Interviewer: What is the target?

Designer: It is the protein component of ribonuclease P from Bacteroidales, part of the enzyme that trims transfer RNA precursors. The binder is a nanobody.

Interviewer: Here are the sequences, each numbered straight through from its first residue.

Target: MAYPWRVVWSVNPHRPEVAQFLISVPKKRLRHAVDRVQMRRRCREAYRLSRHLLPSPCPGIDIAFIYVADAVTPYPKTLRAMTKMLSSISQAVLPR

Starting nanobody: EVQLVESGGGLVEAGGSLRLSCVASGLTSGIVYMAWFRQVPGQEREFVSHISTYNGSTYYADSVKGRFTISRDNAKNAMYLQMNELKPDDTAVYYCAAVRGGTLDMTSPDAFSFWGQGTQVTVSS

Predicted complex (target, then binder):
Amino acid sequence: MAYPWRVVWSVNPHRPEVAQFLISVPKKRLRHAVDRVQMRRRCREAYRLSRHLLPSPCPGIDIAFIYVADAVTPYPKTLRAMTKMLSSISQAVLPR
Amino acid sequence: EVQLVESGGGLVEAGGSLRLSCVASGLTSGIVYMAWFRQVPGQEREFVSHISTYNGSTYYADSVKGRFTISRDNAKNAMYLQMNELKPDDTAVYYCAAVRGGTLDMTSPDAFSFWGQGTQVTVSS
């Protein structure tokens, strides 16, 4: 877990060299749609700033970012979580 | 689908050694981690070790570190667990596990998708 997010990812052998992601912000976590949109936007921005942590070339991977906090959280927490999550994926798939 | 088959279990005296094997077959492309877990009746599965199929990175539970060595043969789609200095506390059913992805905690059974049927290891005093 990388609070306020968790990540689940898998290798997709049918789509080489492309990382794709989805973002899940469940209504159980954030009741108001504006808050869910805000956290999804922050997650996308953090990914854009951090995607260089994934290897180039990157194996085909599917990533799900899942919000686990019960309130909106500050952007720096999302950015730190994204760095941790992408570094973990990179370490798992990067040849030494 | 992925099928995992363990072998190499048996009865051994304390201080002895065993080598477990796990062979993966079926749709094995995209497996990222393989792992060993063990279970004593009445207890939950306990993490033993995992290995990355991409870069060979290994990780061990504290209880086996220095005594057990996980390794992989990519050509055979096989994973091994060399168990040295065995203790009666190592008695358990040992399971092979695999997954095509990950989470941040790869020591939980919940992180793994495919499981073998298990092989019994019994360490006598």

Where is the site?

Designer: It spans the target's N-terminus, the strand from V7 to V11, a helix running through K84 to V93, and the tail beyond. The nanobody's CDR1 and CDR3 loops meet the strand, CDR3 also reaches the helix, and CDR2 covers the helix end and tail. All structures and binding changes here come from a model's predictions, not from measurement.

Interviewer: The first round is G30→S + Y54→I. Worth it?

Designer: Probably, yes. A gain in binding is predicted. In CDR1, S30 rests against the target's V11, which glycine only grazed. In CDR2, isoleucine keeps tyrosine's contact with the target's V93 but gives up V11. Either swap could be responsible, and both enter the working design.

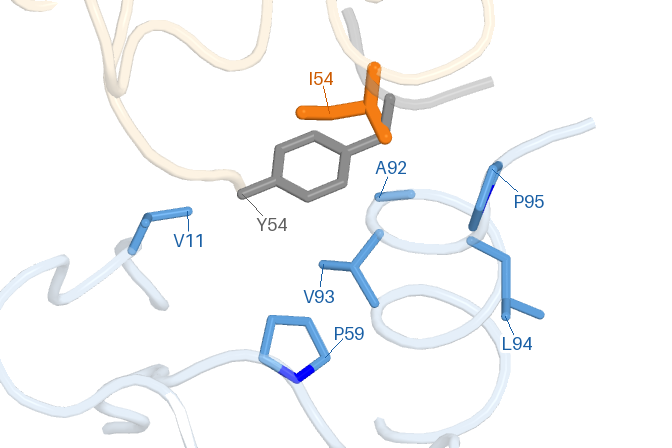
Y54→I near the target's V11 and V93, with the old side chain gray, the new one orange and target residues blue. Only one of the repeated predictions is pictured each time, with dashes for its possible hydrogen bonds; the discussion ignores those that don't recur across predictions.

Interviewer: How should N55→S rank against the working design?

Designer: Below it, in predicted binding. This CDR2 asparagine hydrogen-bonds to the backbone of the target's Q91 and L94 and also engages P95 and R96. Serine only leans on R96, probably being too short to bridge the same groups.

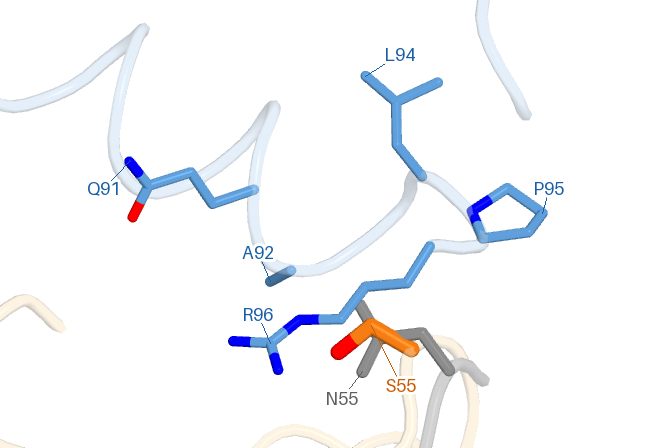
N55→S beside the target's Q91, L94, P95 and R96.

Interviewer: Can T103→F, in CDR3, out-bind the working design?

Designer: No, it is predicted to fall far short. Threonine sits against the target's V8, whereas with phenylalanine the model finds no reliable binding arrangement. The ring may be too bulky beside the strand.

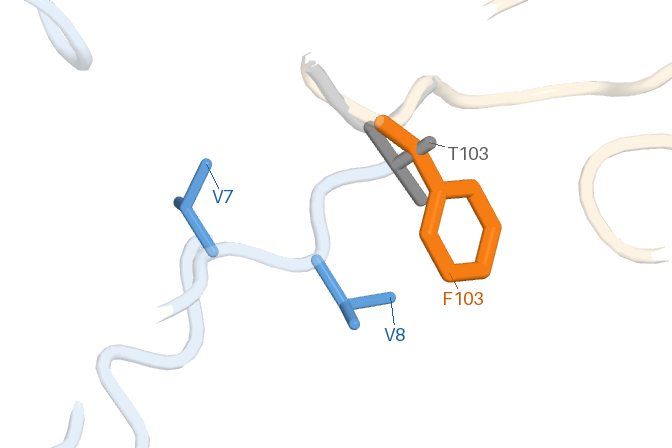
T103→F next to the target's V7 and V8.

Interviewer: Is N55→M + R100→A + G101→Q an improvement?

Designer: No, it's a large predicted step backward, with no trustworthy complex. Methionine cannot reproduce N55's side-chain hydrogen bonds. In CDR3, R100 bonded to the target's V11 backbone to backbone, and G101 skimmed the strand. The blame cannot be divided among the three.

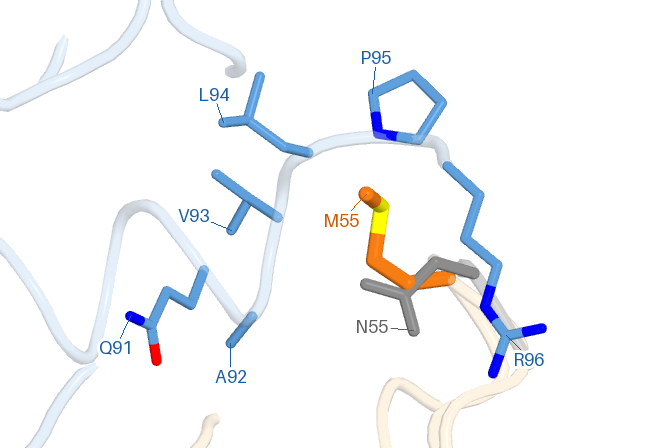
N55→M, laid onto the earlier design's pose, by the target's Q91 through R96.

Interviewer: Tell me whether S52→N leaves binding better or worse.

Designer: Better, the model predicts. In the working design this CDR2 serine hardly reaches the target's A92, while the longer asparagine hydrogen-bonds to its backbone. Helix ends often expose carbonyls that suit an amide. The binder's N55 loses its bond to L94, but N52 is carried forward.

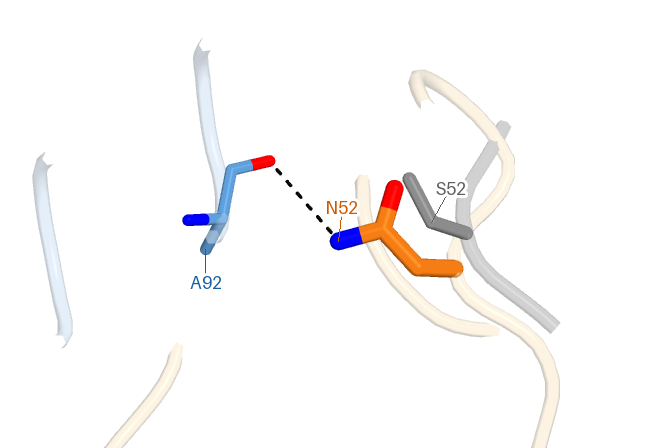
S52→N at the target's A92.

Interviewer: What would you anticipate from S30→G + Y33→W + R100→K?

Designer: Essentially no predicted change. Glycine loosens the contact with the target's V11, and tryptophan in CDR1 loosens the one with A92. Lysine keeps the bond to V11, which needs only the main chain. These losses seem minor or offset, and the working design stands.

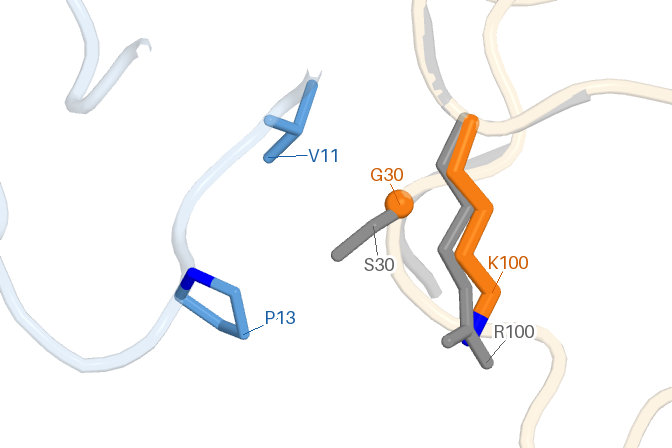
R100→K and S30→G near the target's V11 and P13.

Interviewer: I'm thinking about N55→H + G101→A + G102→P. Worth it?

Designer: Probably not; binding is predicted to fall steeply, and the nanobody has no dependable placement. G102 in CDR3 pairs with the backbone of the target's W9, and proline lacks the amide hydrogen such pairing often needs. Histidine could also disturb the bond to Q91, so no single cause is established.

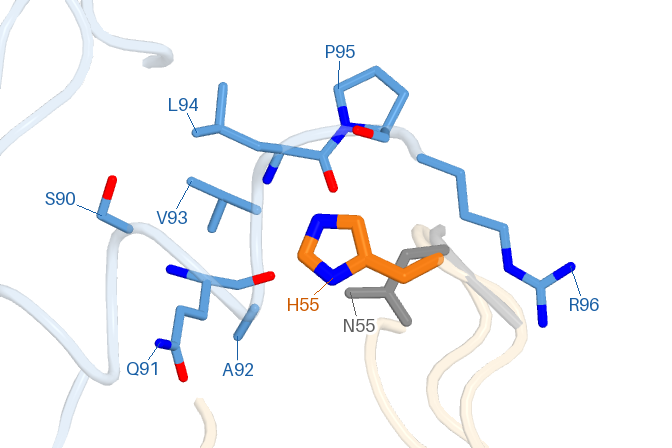
N55→H, overlaid on the earlier design's pose, beside the target's S90 through R96.

Interviewer: Where does I54→M + L104→F rank?

Designer: Below the working design, by prediction. Methionine still touches the target's V93. In CDR3, L104 nestles among the target's M1, A2, V7, K84 and M85; phenylalanine keeps these and adds S88, while the binder's Y33 loses A92. The contacts don't clearly explain the drop.

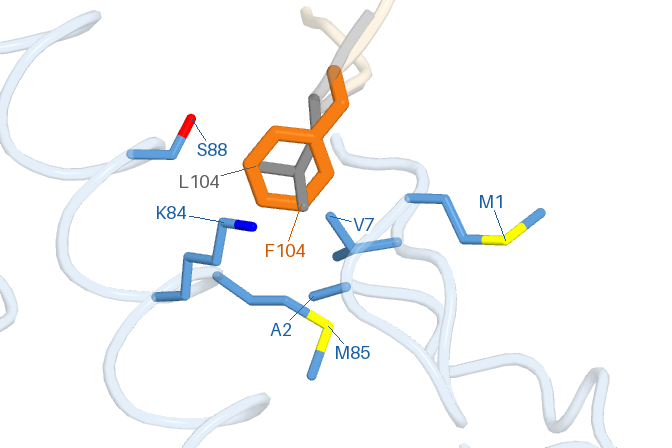
L104→F among the target's M1, A2, V7, K84, M85 and S88.

Interviewer: Can L104→A out-bind the working design?

Designer: No, it falls far short in the prediction. Alanine reaches only the target's M1, abandoning A2, V7, K84 and M85. This swap comes alone, so it suggests that filling the largely hydrophobic hollow between strand and helix is a major anchor.

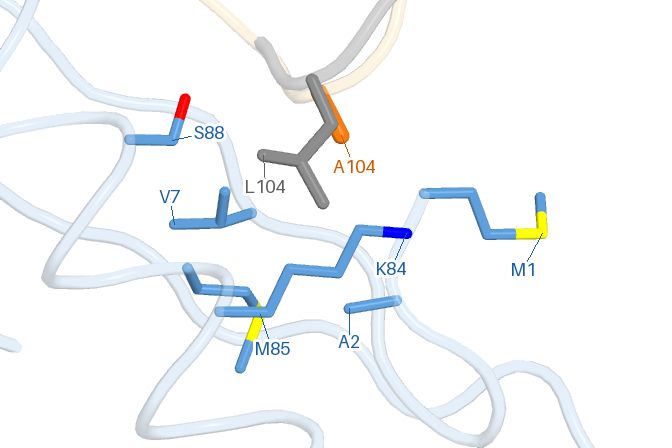
L104→A with the target's M1, V7, K84 and M85 around it.

Interviewer: Is I54→L an improvement?

Designer: No, predicted binding is on par. Both side chains lie against the target's V93, which apparently accepts either branching pattern. Isoleucine stays.

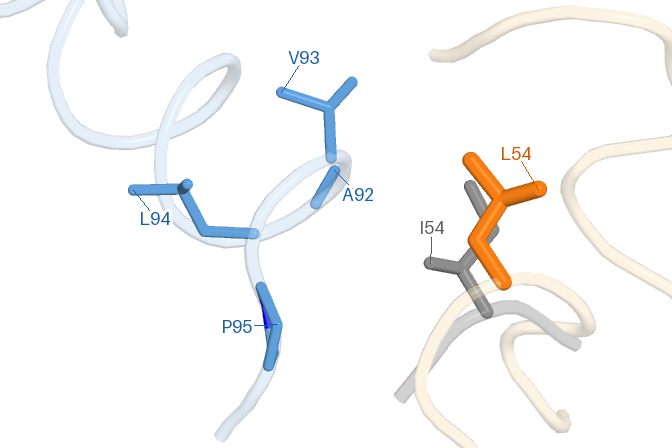
I54→L near the target's V93.

Interviewer: Does S30→V + R100→Y + G101→V leave binding better or worse?

Designer: Better, according to the model. V30 adds the target's P13 to its V11 contact, and V101 settles against V8, so hydrophobic side chains meet hydrophobic partners. Y100 gives up the backbone bond to V11 and only brushes W9 and S10.

Elsewhere, the binder's I54 gains V11, and N55 gains bonds to the A92 and L94 backbone. Its Y33 leaves A92, T103 leaves V8, and G102 drops one bond to W9 while keeping the backbone pairing. The credit belongs to the set, and all three swaps join the working design.

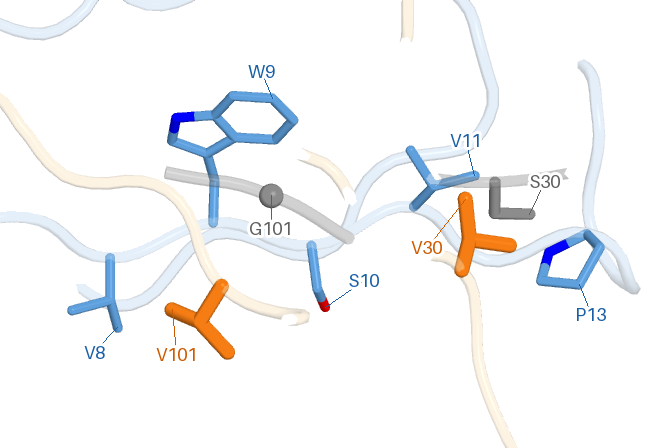
S30→V and G101→V along the target's V8, V11 and P13.

Interviewer: What outcome would you anticipate for N52→R?

Designer: A sharp predicted decline. Asparagine bonds to the target's A92 backbone, but with arginine no convincing complex forms. A long, charged side chain probably cannot fit where the small amide does.

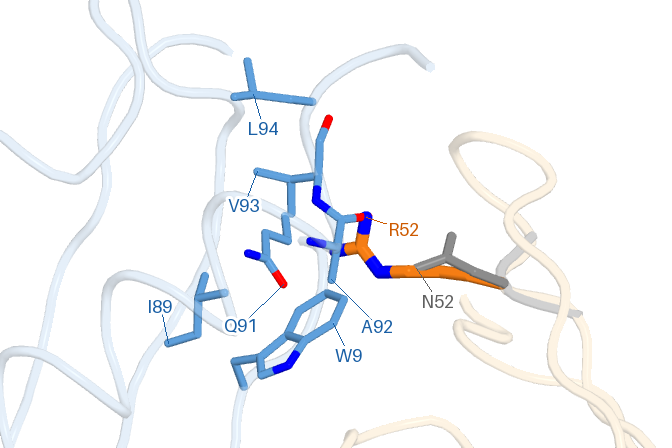
N52→R, placed on the earlier design's pose, near the target's W9 and A92.

Interviewer: How about I54→V + T103→I. Worth it?

Designer: Not for binding; no change is expected. V54 keeps the target's V93 and trades V11 for W9. I103 meets V8, where threonine only skirted V7 and W9. Both positions seem to tolerate modest aliphatic side chains, and neither swap is kept.

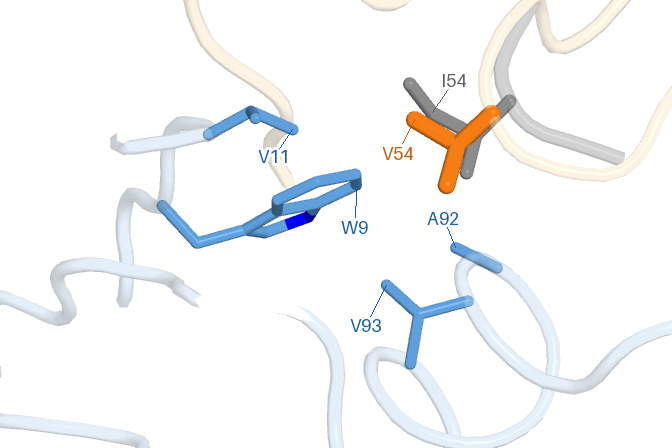
I54→V among the target's W9, V11 and V93.

Interviewer: How should G102→Y be ranked?

Designer: Far below the working design in predicted binding. Glycine's backbone pairs with the target's W9, and with tyrosine the model cannot settle on a docking. That close approach likely leaves no room for a ring.

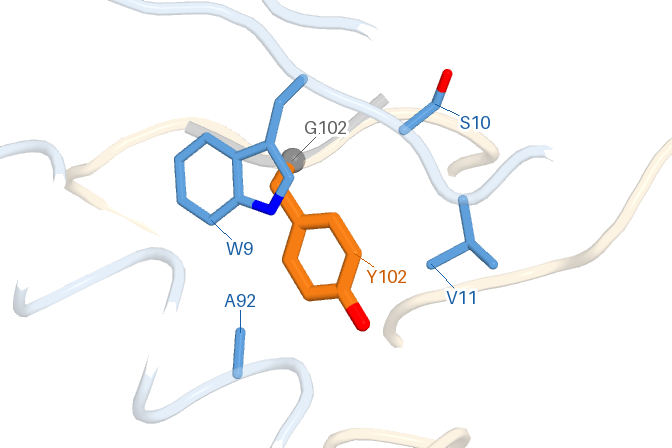
G102→Y by the target's W9, S10 and V11.

Interviewer: Can I54→Y + N55→S + D110→K out-bind the working design?

Designer: No, it is predicted to fall well short. Y54 keeps the target's V93 but exchanges V11 for P59. S55 bonds to Q91 and A92 yet loses L94, and the binder's L104 slips off K84. Position 110, in CDR3, has no lasting target contact with either charge. Serine at 55 was unfavorable alone, making it a suspect, though the others may contribute.

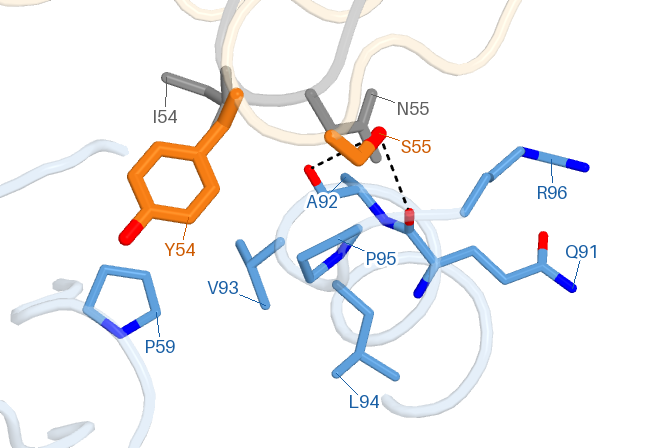
N55→S and I54→Y near the target's P59, Q91, A92, V93 and L94.

Interviewer: Is N55→F + V101→M an improvement?

Designer: No, the prediction is a big step backward, without a credible bound structure. Phenylalanine has no polar group to replace N55's bonds to the target's Q91, A92 and L94. Methionine may also fit V8 less neatly than valine, and the effects can't be separated.

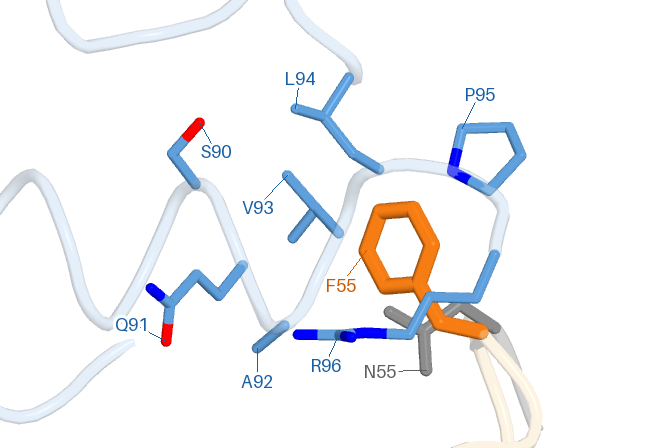
N55→F, superposed on the earlier design's pose, by the target's Q91, A92 and L94.

Interviewer: Tell me whether G102→S makes binding better or worse.

Designer: Neither; predicted binding looks about equal. Serine preserves the backbone pairing with the target's W9 and also nudges against that residue. The binder's I54 gains W9, while L104 loses A2 and K84. A small side chain seems to fit where tyrosine does not, but glycine stays.

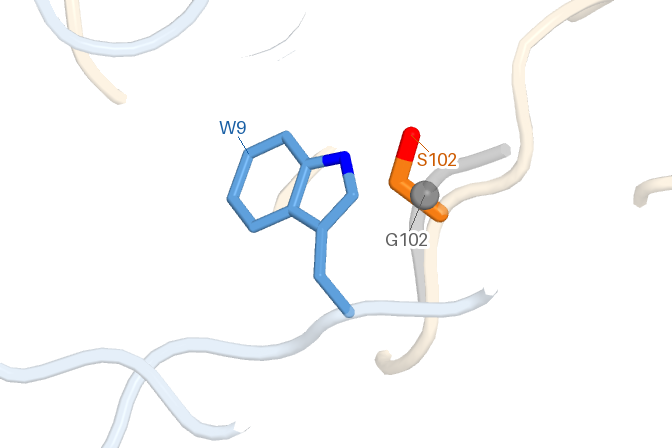
G102→S beside the target's W9.

Interviewer: What would you anticipate from V30→G + N52→S + I54→Y?

Designer: A predicted decline. Glycine forfeits the target's V11 and P13, and tyrosine again trades V11 for P59, although serine still bonds to A92. The binder's N55 gains contact with A92 and V93, but L104 loses V7 and M85. Weaker hydrophobic packing is a plausible cause, without singling out one swap.

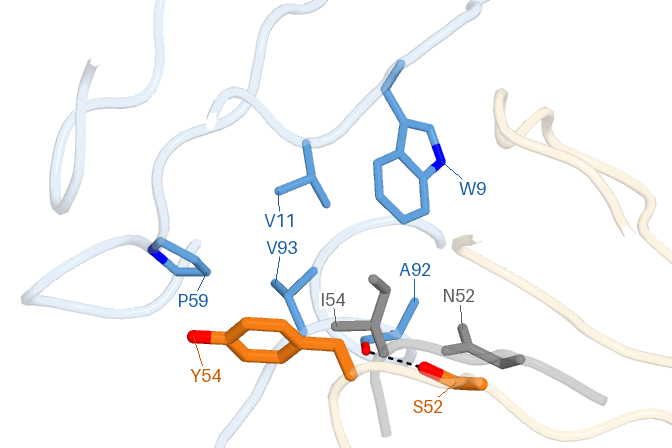
I54→Y and N52→S near the target's V11, P59, A92 and V93.

Interviewer: I'm considering T103→S. Worth it?

Designer: Not for binding; the model expects no change. Threonine only grazes the target's V7 and W9, and serine is similarly loose along V7, V8 and W9. The methyl group appears to contribute little, and threonine remains.

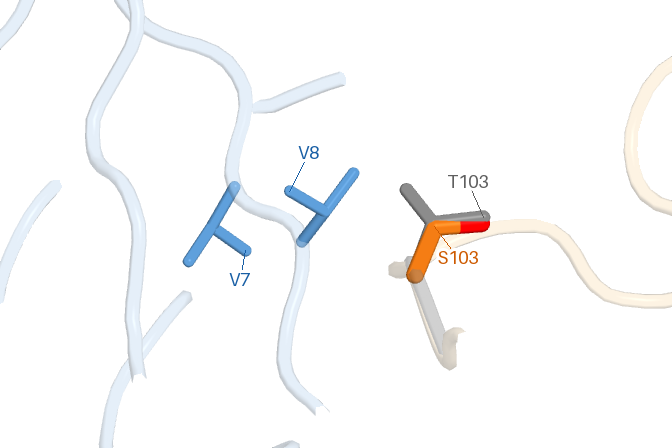
T103→S near the target's V7 and V8.

Interviewer: Which design comes out best overall?

Designer: The working design from round eleven, which differs from the start by G30→V + S52→N + Y54→I + R100→Y + G101→V. It is predicted to bind far better than the starting nanobody, and the model is confident in its interface.

Its sequence is: EVQLVESGGGLVEAGGSLRLSCVASGLTSVIVYMAWFRQVPGQEREFVSHINTINGSTYYADSVKGRFTISRDNAKNAMYLQMNELKPDDTAVYYCAAVYVGTLDMTSPDAFSFWGQGTQVTVSS

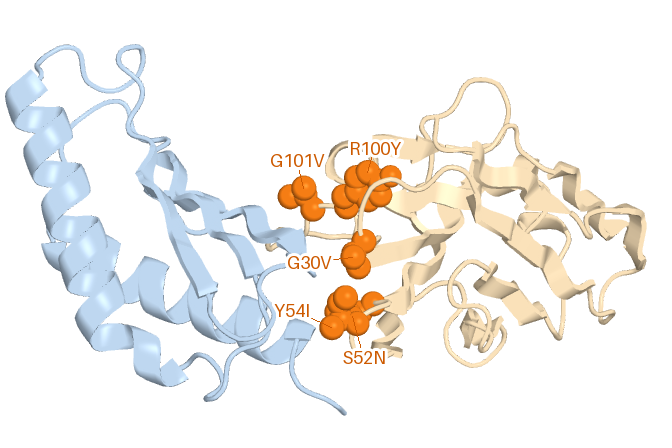
The whole final complex, with the target pale blue, the binder pale orange and side chains that differ from the start as orange spheres.

Interviewer: So what does this target want from a binder?

Designer: The predictions favor a hydrophobic anchor combined with hydrogen bonds to the target's backbone. The anchor is leucine at binder position 104, among the target's M1, A2, V7, K84 and M85. Beside it, position 102 should be glycine or serine, pairing with the W9 backbone. At the helix end, they favor asparagine at both 52 and 55, bonding to the backbone of Q91, A92 and L94.

Around that core, they favor compact hydrophobic side chains: valine at 30 against the target's V11 and P13, valine at 101 against V8, and isoleucine or a similar residue at 54 against V93. The evidence for these comes mostly from combined swaps. Position 103 accepts serine, threonine or isoleucine.

They disfavor shrinking 104 to alanine, arginine at 52, and aromatic rings at 102 or 103. And every variant that replaces N55, alone or in company, is predicted to bind worse.